User: The target is a DUF86 domain-containing protein from Bacteria candidate phyla.

Target sequence: MRIDRDRLHLLHIRDAIAKIEEYVQDTTFDEFADQGRTYDAIMLQFIVIGEAINDLSSQFKEQHAAVPWHKPVGMRNQIAHGYFDVKPDIVWQTIQENVPELKKHIEGLV

Starting nanobody, numbered sequentially: QVQLVESGGGLVQAGGSLRLSCAASGYTSGIRAMGWYRQAPGKERELVAGILLSYGITYYADSVKGRFTISRDNAKNTVYLQMNSLKPEDTAVYYCAANEYGSPEFGYWGQGTQVTVSS

Predicted complex (target, then binder):
Amino acid sequence: MRIDRDRLHLLHIRDAIAKIEEYVQDTTFDEFADQGRTYDAIMLQFIVIGEAINDLSSQFKEQHAAVPWHKPVGMRNQIAHGYFDVKPDIVWQTIQENVPELKKHIEGLV
Amino acid sequence: QVQLVESGGGLVQAGGSLRLSCAASGYTSGIRAMGWYRQAPGKERELVAGILLSYGITYYADSVKGRFTISRDNAKNTVYLQMNSLKPEDTAVYYCAANEYGSPEFGYWGQGTQVTVSS
């Protein structure tokens, strides 16, 4: 059996999503927006997710084109290029709206 | 309470290099990010480079990307700005700044160090 690097990246994405969910479950938006330790931990997980998606093979992403791969990569790029300029409300909206969508796709693939 | 002390400024010819240092002292365990702002005469301060101390995530203004590198030594509570390929438009007072977790605005500032790049 050949080494399945795409599956390893998918597991990293799943685990990063689980960390975001764990970190946010007892956090209000106001606490999140103060940019404490939870905020930075979640921001790191978005970077992890986007990098893991970039490491997926092009063939795998083409075979699973229904997954909105561009959205988490776009969030990672915003964070990587302007970490201190990213607005907390945009990140919060991504957690509430886009992370559950990605989670559903990723769980179907692992 | 946090105190920031910059060093390493000076006069350099265009194309040259300088390395700035900023040492933090006091209650440093709560420092979240450190960075370098600069202010040229008659202009607003601008964030040039920053680093998130826990994770090492960096930021650079577009005007300095590829020429400046920020780094940290957490054991010494010190950040550095390596400035390469300096241009006359980099002439400014450079200020070290820091914030704390839970306070996103940069509230601690050094006295500033002059960098002058001659053509």
């Amino acid at each position: 059996m050949r080494i399945d690097r795409d599956r390893l990246h998918l597991l990293h994405i799943r685990d990063a999503i689980a960390k975001i969910e764990e970190y946010v479950q007892d956090t209000t938006f106001d606490e999140f927006a103060d940019q404490g330790r939870t905020y930075d931990a979640i921001m790191l997980q978005f970077i992890v997710i986007g990098e893991a998606i970039n490491d997926l093979s092009s063939q795998f992403k083409e075979q699973h084109a229904a997954v909105p791969w561009h959205k988490p990569v776009g969030m990672r790029n915003q964070i990587a290029h302007g970490y201190f300029d990213v607005k907390p409300d945009i990140v919060w909206q991504t957690i509430q709206e886009n992370v559950p969508e990605l989670k559903k796709h990723i769980e179907g693939l692992v | 309470q946090v105190q920031l002390v910059e060093s390493g400024g000076g006069l350099v010819q265009a194309g040259g290099s300088l390395r700035l240092s900023c040492a933090a002292s006091g209650y440093t365990s709560g420092i979240r990010a450190m960075g370098w702002y600069r202010q040229a005469p008659g202009k607003e301060r601008e964030l040039v480079a920053g680093i998130l101390l826990s994770y090492g995530i960096t930021y650079y203004a577009d005007s300095v990307k590829g020429r400046f590198t920020i780094s940290r030594d957490n054991a010494k509570n010190t950040v550095y700005l390596q400035m390469n390929s300096l241009k006359p438009e980099d002439t400014a007072v450079y200020y070290c700044a820091a914030n704390e977790y839970g306070s996103p605005e940069f509230g601690y500032w050094g006295q500033g160090t002059q960098v002058t790049v001659s053509s």

Structures and outcomes alike, including whether a change strengthens, weakens or maintains binding, are computed rather than measured.

The first candidate is S103->G, in the binder's CDR3. How does it fare?

Expert: It underperforms the starting design in silico by a wide margin. S103 only grazes the target's D34, yet with glycine there is no reliable prediction of how the binder docks. So small a contact hardly explains this; glycine may make the loop too flexible. The starting design remains the incumbent.

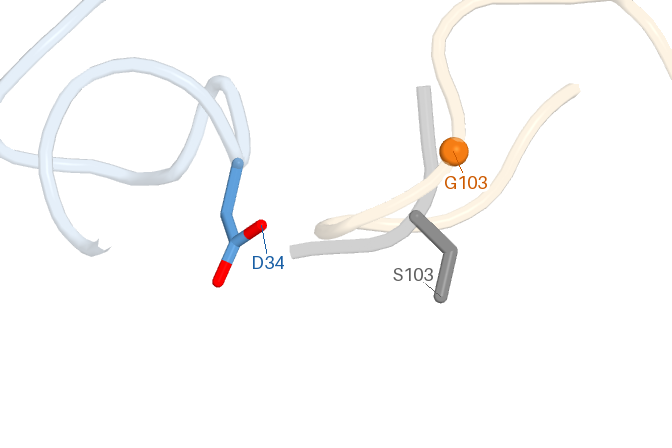
S103->G near the target's D34, with the old side chain in gray, the new one in orange and target residues in blue. Throughout, dashed lines are the polar contacts of just the one model drawn; the text follows the consensus of the predictions, so the two can differ.

User: What about Y101->R, in the same loop?

Expert: This also falls far short in silico. The binder's Y101 rests against the target's G36 and R37, and no dependable complex emerges with arginine. Trading an aromatic ring for a positive charge beside R37 plausibly costs packing and adds repulsion.

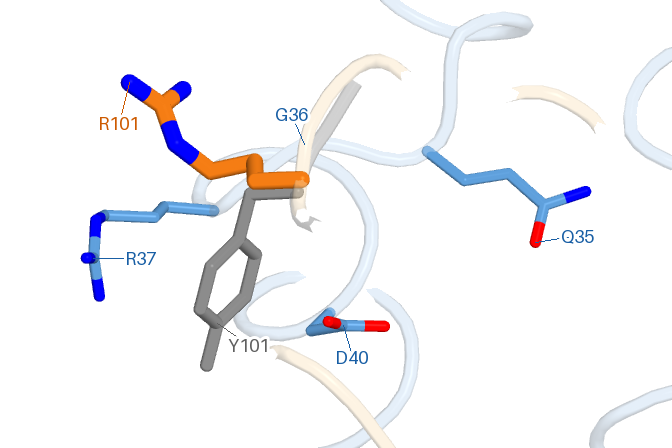
Y101->R laid onto the incumbent's pose, with the target's Q35, G36, R37 and D40.

User: How does A33->M/I51->D do?

Expert: The pair underperforms heavily in silico, leaving the docking uncertain. A33 in CDR1 sits against the target's F84, which I51 in CDR2 just brushes. Methionine could crowd that ring, and aspartate could put a charge in hydrophobic surroundings, but their effects cannot be separated.

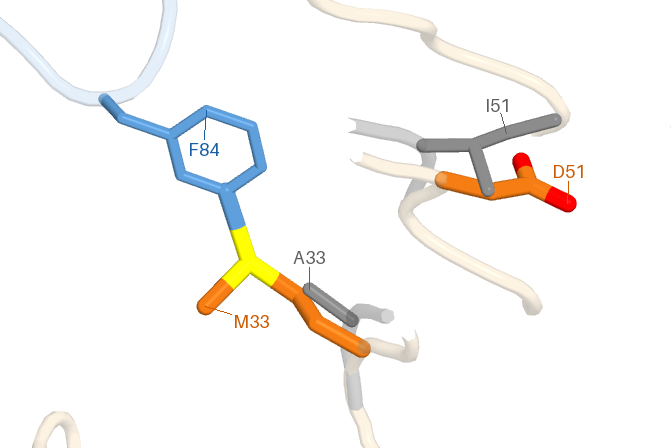
A33->M/I51->D with the target's F84.

User: And Y55->W/G102->S?

Expert: In silico, it does far worse than the incumbent. Y55 in CDR2 lies along a target helix at D40, A41 and L44, while G102 in CDR3 forms a backbone-to-backbone hydrogen bond with the target's Q35. The candidate has no trustworthy pose. The larger ring may not fit, or serine may disfavor a backbone shape that glycine allows.

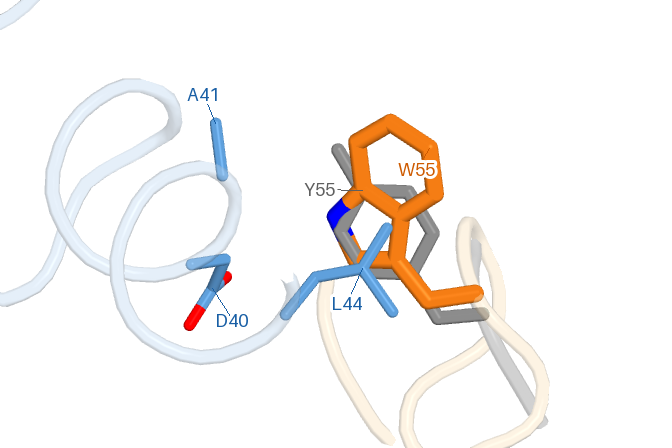
Y55->W beside the target's D40, A41 and L44.

User: What does I51->Y do?

Expert: It roughly matches the incumbent in silico. Tyrosine, like isoleucine, makes only glancing contact with the target's F84, so this side chain seems to contribute little directly. The binder's G102 gains a backbone hydrogen bond with the target's D34, without evident benefit. The change is not carried forward.

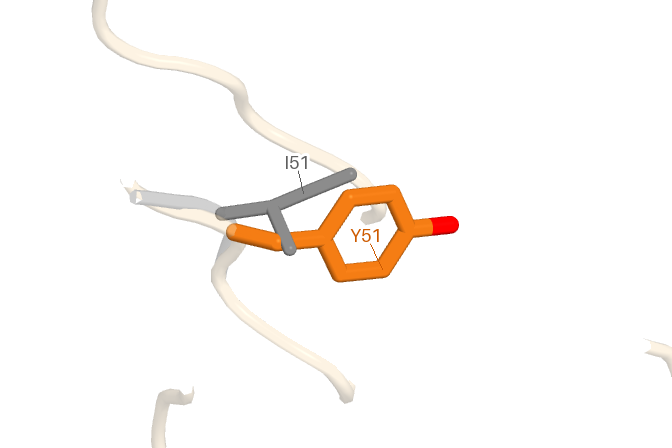
I51->Y, with no target residue close enough to be drawn.

User: How about A33->N?

Expert: That candidate underperforms badly in silico. Alanine's methyl group fits against the target's F84, whereas asparagine yields no credible docked structure. A larger, polar amide probably suits this space beside an aromatic ring poorly.

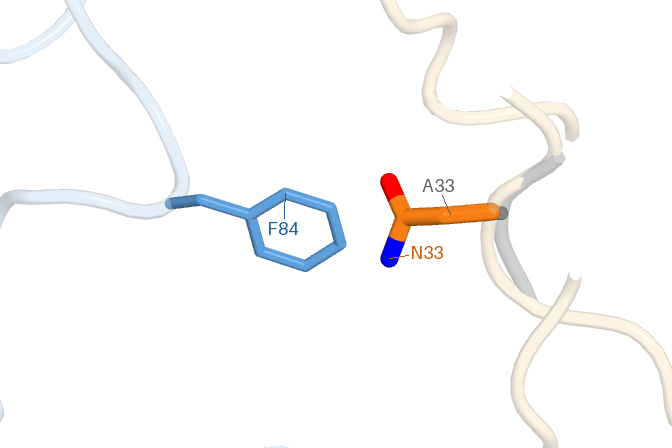
A33->N next to the target's F84.

User: What happens with R32->S, in CDR1?

Expert: Performance drops sharply in silico. The binder's R32 forms a salt bridge with the target's D40 and hydrogen bonds with Q35, including its backbone. Serine has neither the charge nor the reach for that network, which likely explains why the prediction finds no convincing pose.

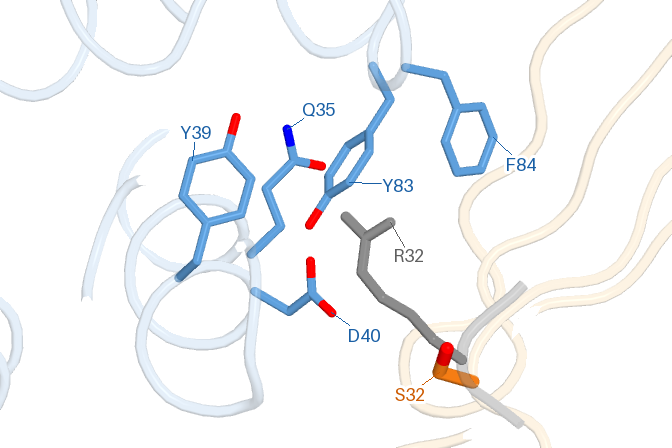
R32->S laid onto the incumbent's pose, with the target's Q35, Y39, D40, Y83 and F84.

User: And Y55->N/Y101->Q?

Expert: Together they underperform by a large margin in silico, and the binder's placement becomes unreliable. Two broad rings give way to smaller amides: Y55 covers the target's D40, A41 and L44, and Y101 covers G36 and R37. Lost packing is a reasonable explanation, though either change could be responsible.

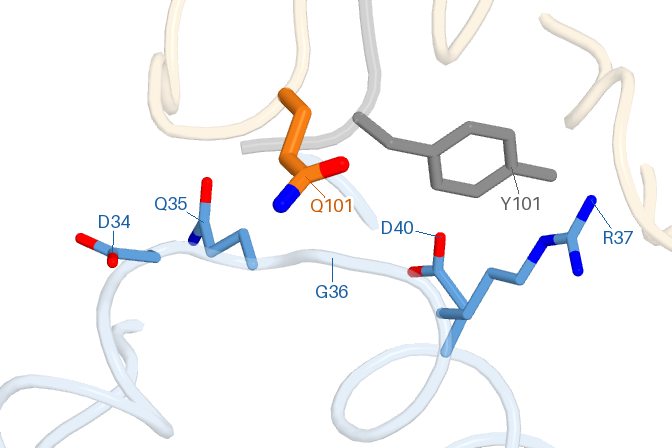
Y101->Q with the target's D34, Q35, G36, R37 and D40.

User: What comes of G30->S/G50->Y?

Expert: This candidate outperforms the incumbent in silico and replaces it, so both changes are carried forward. Position 30 in CDR1 has no consistent target contact before or after. In CDR2, G50 scarcely reaches the target's F84, but Y50 nestles against Y83 and F84 and hydrogen bonds to the Y83 backbone. Tyrosine suits such a site, offering both an aromatic face and a hydroxyl.

Nearby contacts shift too. The binder's R32 now leans on Q35 but loses its bond to that residue's backbone, N99 meets F84, and G102 gains a backbone bond with D34. Its L52 and Y59 lose their packing on D40 and F84, respectively. The contacts suggest Y50 drives the gain, but neither change appears alone.

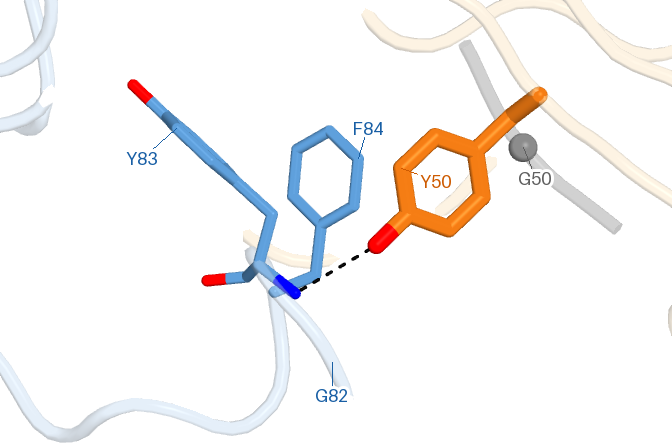
G50->Y with the target's G82, Y83 and F84.

User: On that background, how does N99->M fare?

Expert: It outperforms in silico and becomes the new incumbent. Both residues at this CDR3 position press against the target's F84, but methionine's flexible, nonpolar chain is probably a better partner for a phenyl ring than a polar amide. The gain comes even though the binder's F106 loses contact with F84 and G102 gives up its bond to D34.

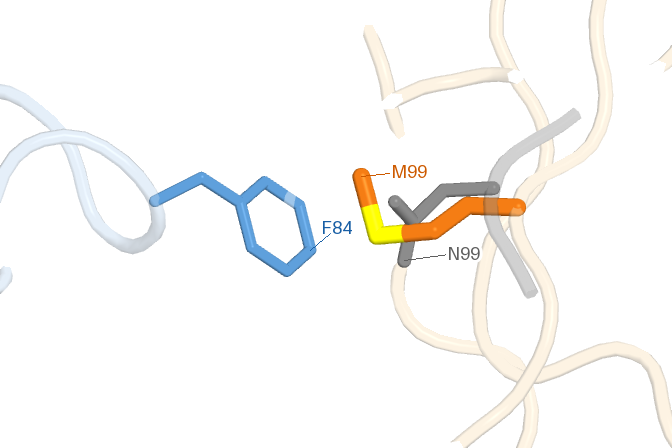
N99->M beside the target's F84.

User: What about R32->G?

Expert: It trails the incumbent by a long way in silico. By now the binder's R32 lies against the target's Q35 and F84, hydrogen bonds to Q35 and pairs with D40. Glycine removes the whole side chain, and no reliable complex is predicted. As with serine, the inference is that an anchor has gone.

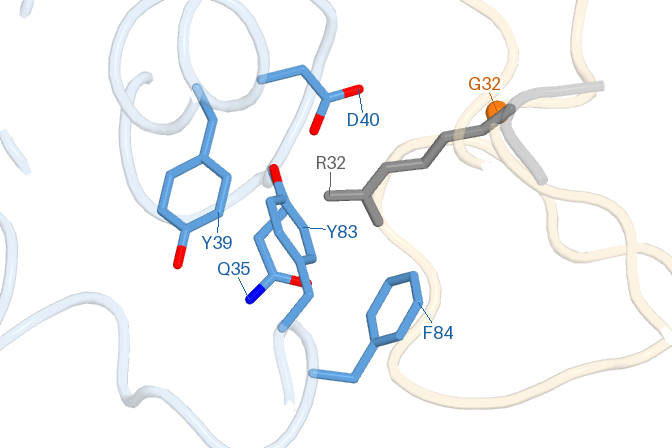
R32->G with the target's Q35, Y39, D40, Y83 and F84.

User: How does I57->F, in CDR2, compare?

Expert: It underperforms in silico, so I57 stays. Isoleucine contacts the target's I47 and Y83; phenylalanine keeps both and also reaches I79 and A80. The contacts alone do not explain the decline. The rigid ring may fit less comfortably despite touching more of the target.

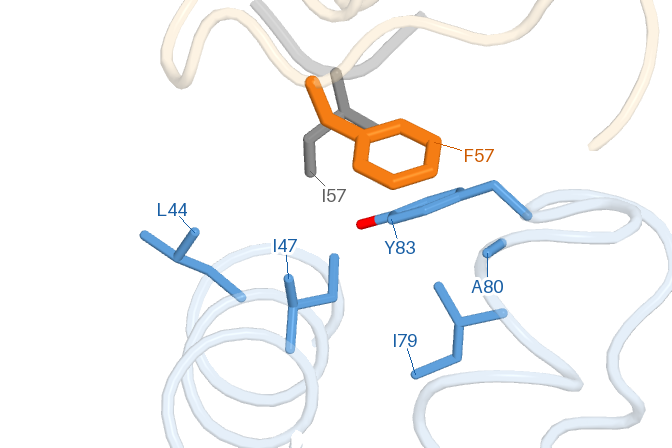
I57->F among the target's L44, I47, I79, A80 and Y83.

User: And L52->G?

Expert: The candidate underperforms severely in silico. L52 in CDR2 sits against the target's Y83 and F84, and with glycine the docking is unresolved. Removing leucine probably leaves a hole beside those rings and may also loosen the loop.

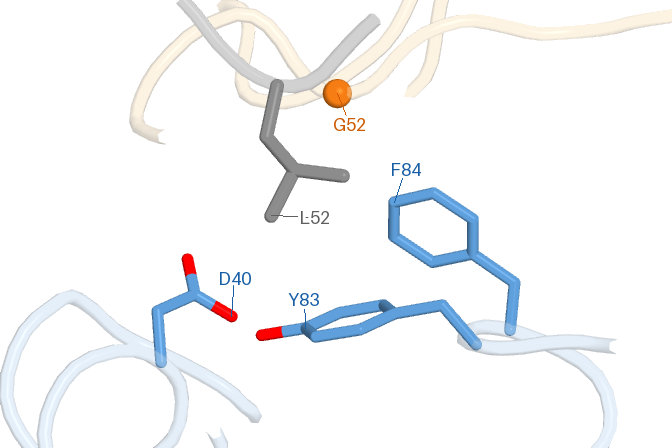
L52->G with the target's D40, Y83 and F84.

User: What does A33->S give?

Expert: It is about level with the incumbent in silico, and A33 is retained. Serine preserves alanine's contact with the target's F84. Set beside the asparagine result, this suggests that small size matters more here than strict hydrophobicity, although the two candidates have different backgrounds.

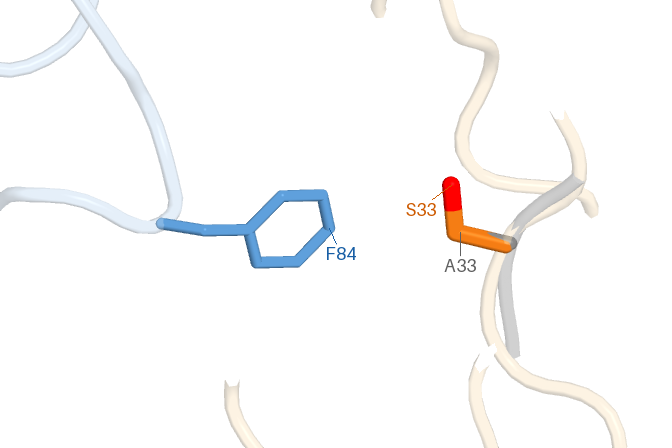
A33->S next to the target's F84.

User: How about R32->K/S103->H?

Expert: In silico, this pair underperforms greatly, with no dependable pose. Lysine keeps the positive charge but lacks arginine's flat guanidinium group, so it may be unable to engage the target's Q35 and D40 together. Histidine adds bulk where S103 only skims D34 and Q35. With both changed, lysine cannot be blamed alone.

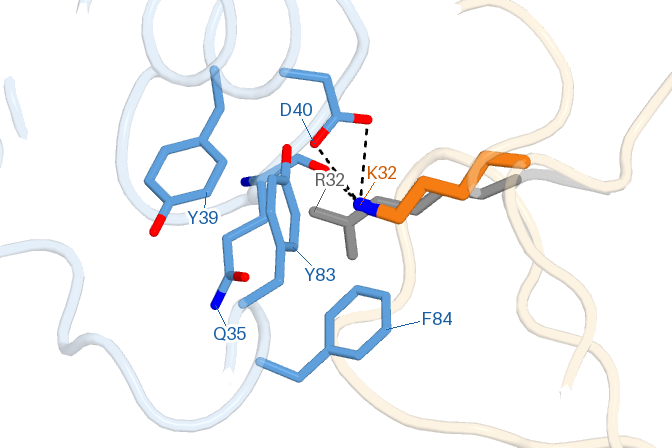
R32->K with the target's Q35, Y39, D40, Y83 and F84.

User: What about S103->Q?

Expert: It performs on a par with the incumbent in silico and is not adopted. Serine lightly touches the target's D34 and Q35, and glutamine just D34. Since a longer side chain is tolerated, the earlier glycine result more likely reflects loop behavior than a need for serine's hydroxyl.

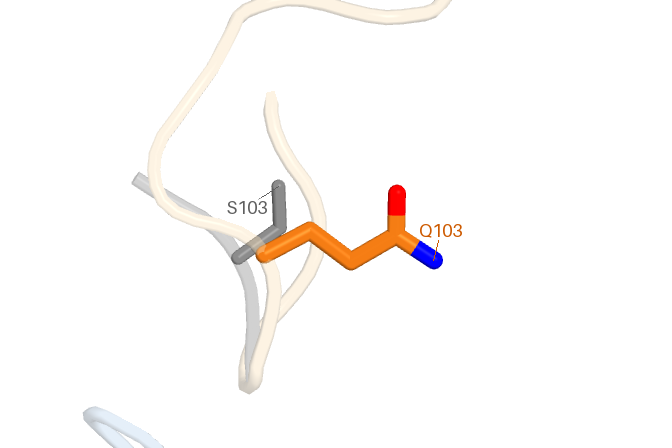
S103->Q, with no target residue near enough to be drawn.

User: How does Y55->R/G102->P turn out?

Expert: It ends up far below the incumbent in silico. Of the target residues under Y55, arginine keeps only L44, losing D40 and A41. Proline, which has no backbone NH, loses the G102 hydrogen bond with Q35 and merely brushes D34 and Q35. The binder's Y101 gains packing and a hydrogen bond with D40, apparently too little to compensate. Either change could account for much of the drop.

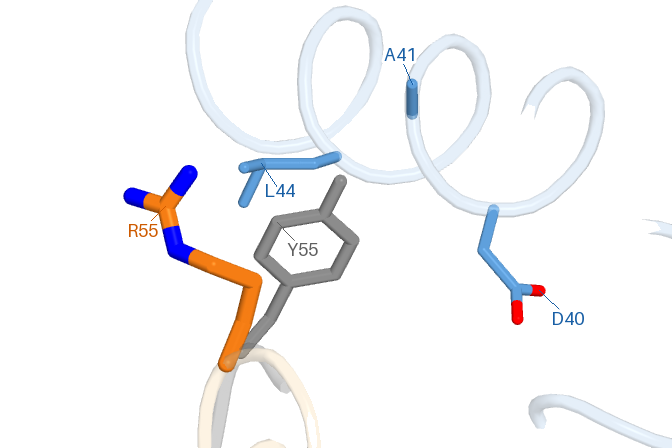
Y55->R with the target's D40, A41 and L44.

User: And Y55->H/G102->D?

Expert: This underperforms in silico too, though less drastically. H55 retains contact with the target's D40 and L44, loses A41, reaches Y83 and hydrogen bonds to the D40 backbone. D102 preserves the backbone bond with Q35 but brings a negative charge close to the target's D34. That repulsion or the smaller ring at position 55 could explain the result.

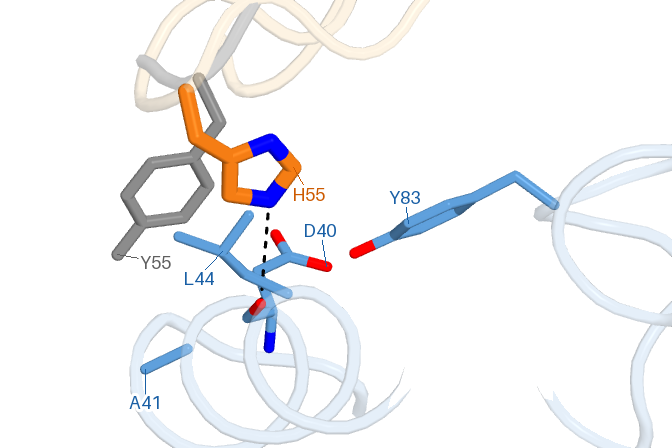
Y55->H with the target's D40, A41, L44 and Y83.

User: What does P104->T do?

Expert: It outperforms the incumbent in silico and is kept. In the incumbent, this CDR3 proline only grazes the target's Q35 and F84, whereas threonine packs properly against Q35. The binder's I57 also gains contact with the target's L44. Releasing proline's backbone constraint may let the loop settle closer to Q35.

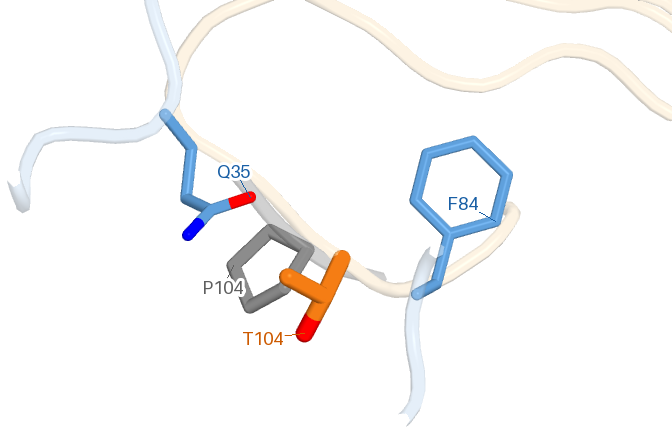
P104->T with the target's Q35 and F84.

User: Which design is best overall, and what does this target want from a binder?

Expert: The best carries G30->S/G50->Y/N99->M/P104->T. It far outperforms the starting design in silico, and its interface is confidently predicted.

Final sequence: QVQLVESGGGLVQAGGSLRLSCAASGYTSSIRAMGWYRQAPGKERELVAYILLSYGITYYADSVKGRFTISRDNAKNTVYLQMNSLKPEDTAVYYCAAMEYGSTEFGYWGQGTQVTVSS

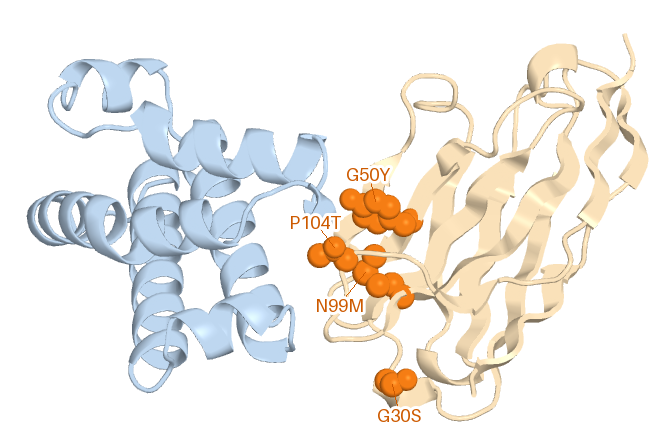
The whole final complex, with the target in pale blue, the binder in pale orange and side chains that differ from the start as orange spheres.

The predictions favor enclosing the target's Y83 and F84 with aromatic and nonpolar side chains. On the binder, that means tyrosine at 50, which also bonds to the Y83 backbone, leucine at 52, methionine at 99 and a small residue, alanine or serine, at 33.

They also favor arginine at binder position 32, linking the target's Q35 and D40. Along the neighboring helical surface, the binder's Y55 covers D40, A41 and L44, while I57 meets L44, I47 and Y83. In CDR3, Y101 lies over the target's G36 and R37, G102 bonds to the Q35 backbone, and T104 rests on Q35. The preference for Y55 and G102 is less certain, because they only ever change alongside another residue. Binder positions 51 and 103 have some latitude, accepting tyrosine and glutamine without gain.

For predicted binding, the things to avoid in the binder are stripping back R32 or L52, asparagine at 33, phenylalanine at 57, arginine at 101 beside the target's R37, glycine at 103 and, more tentatively, a negative charge at 102 near the target's D34.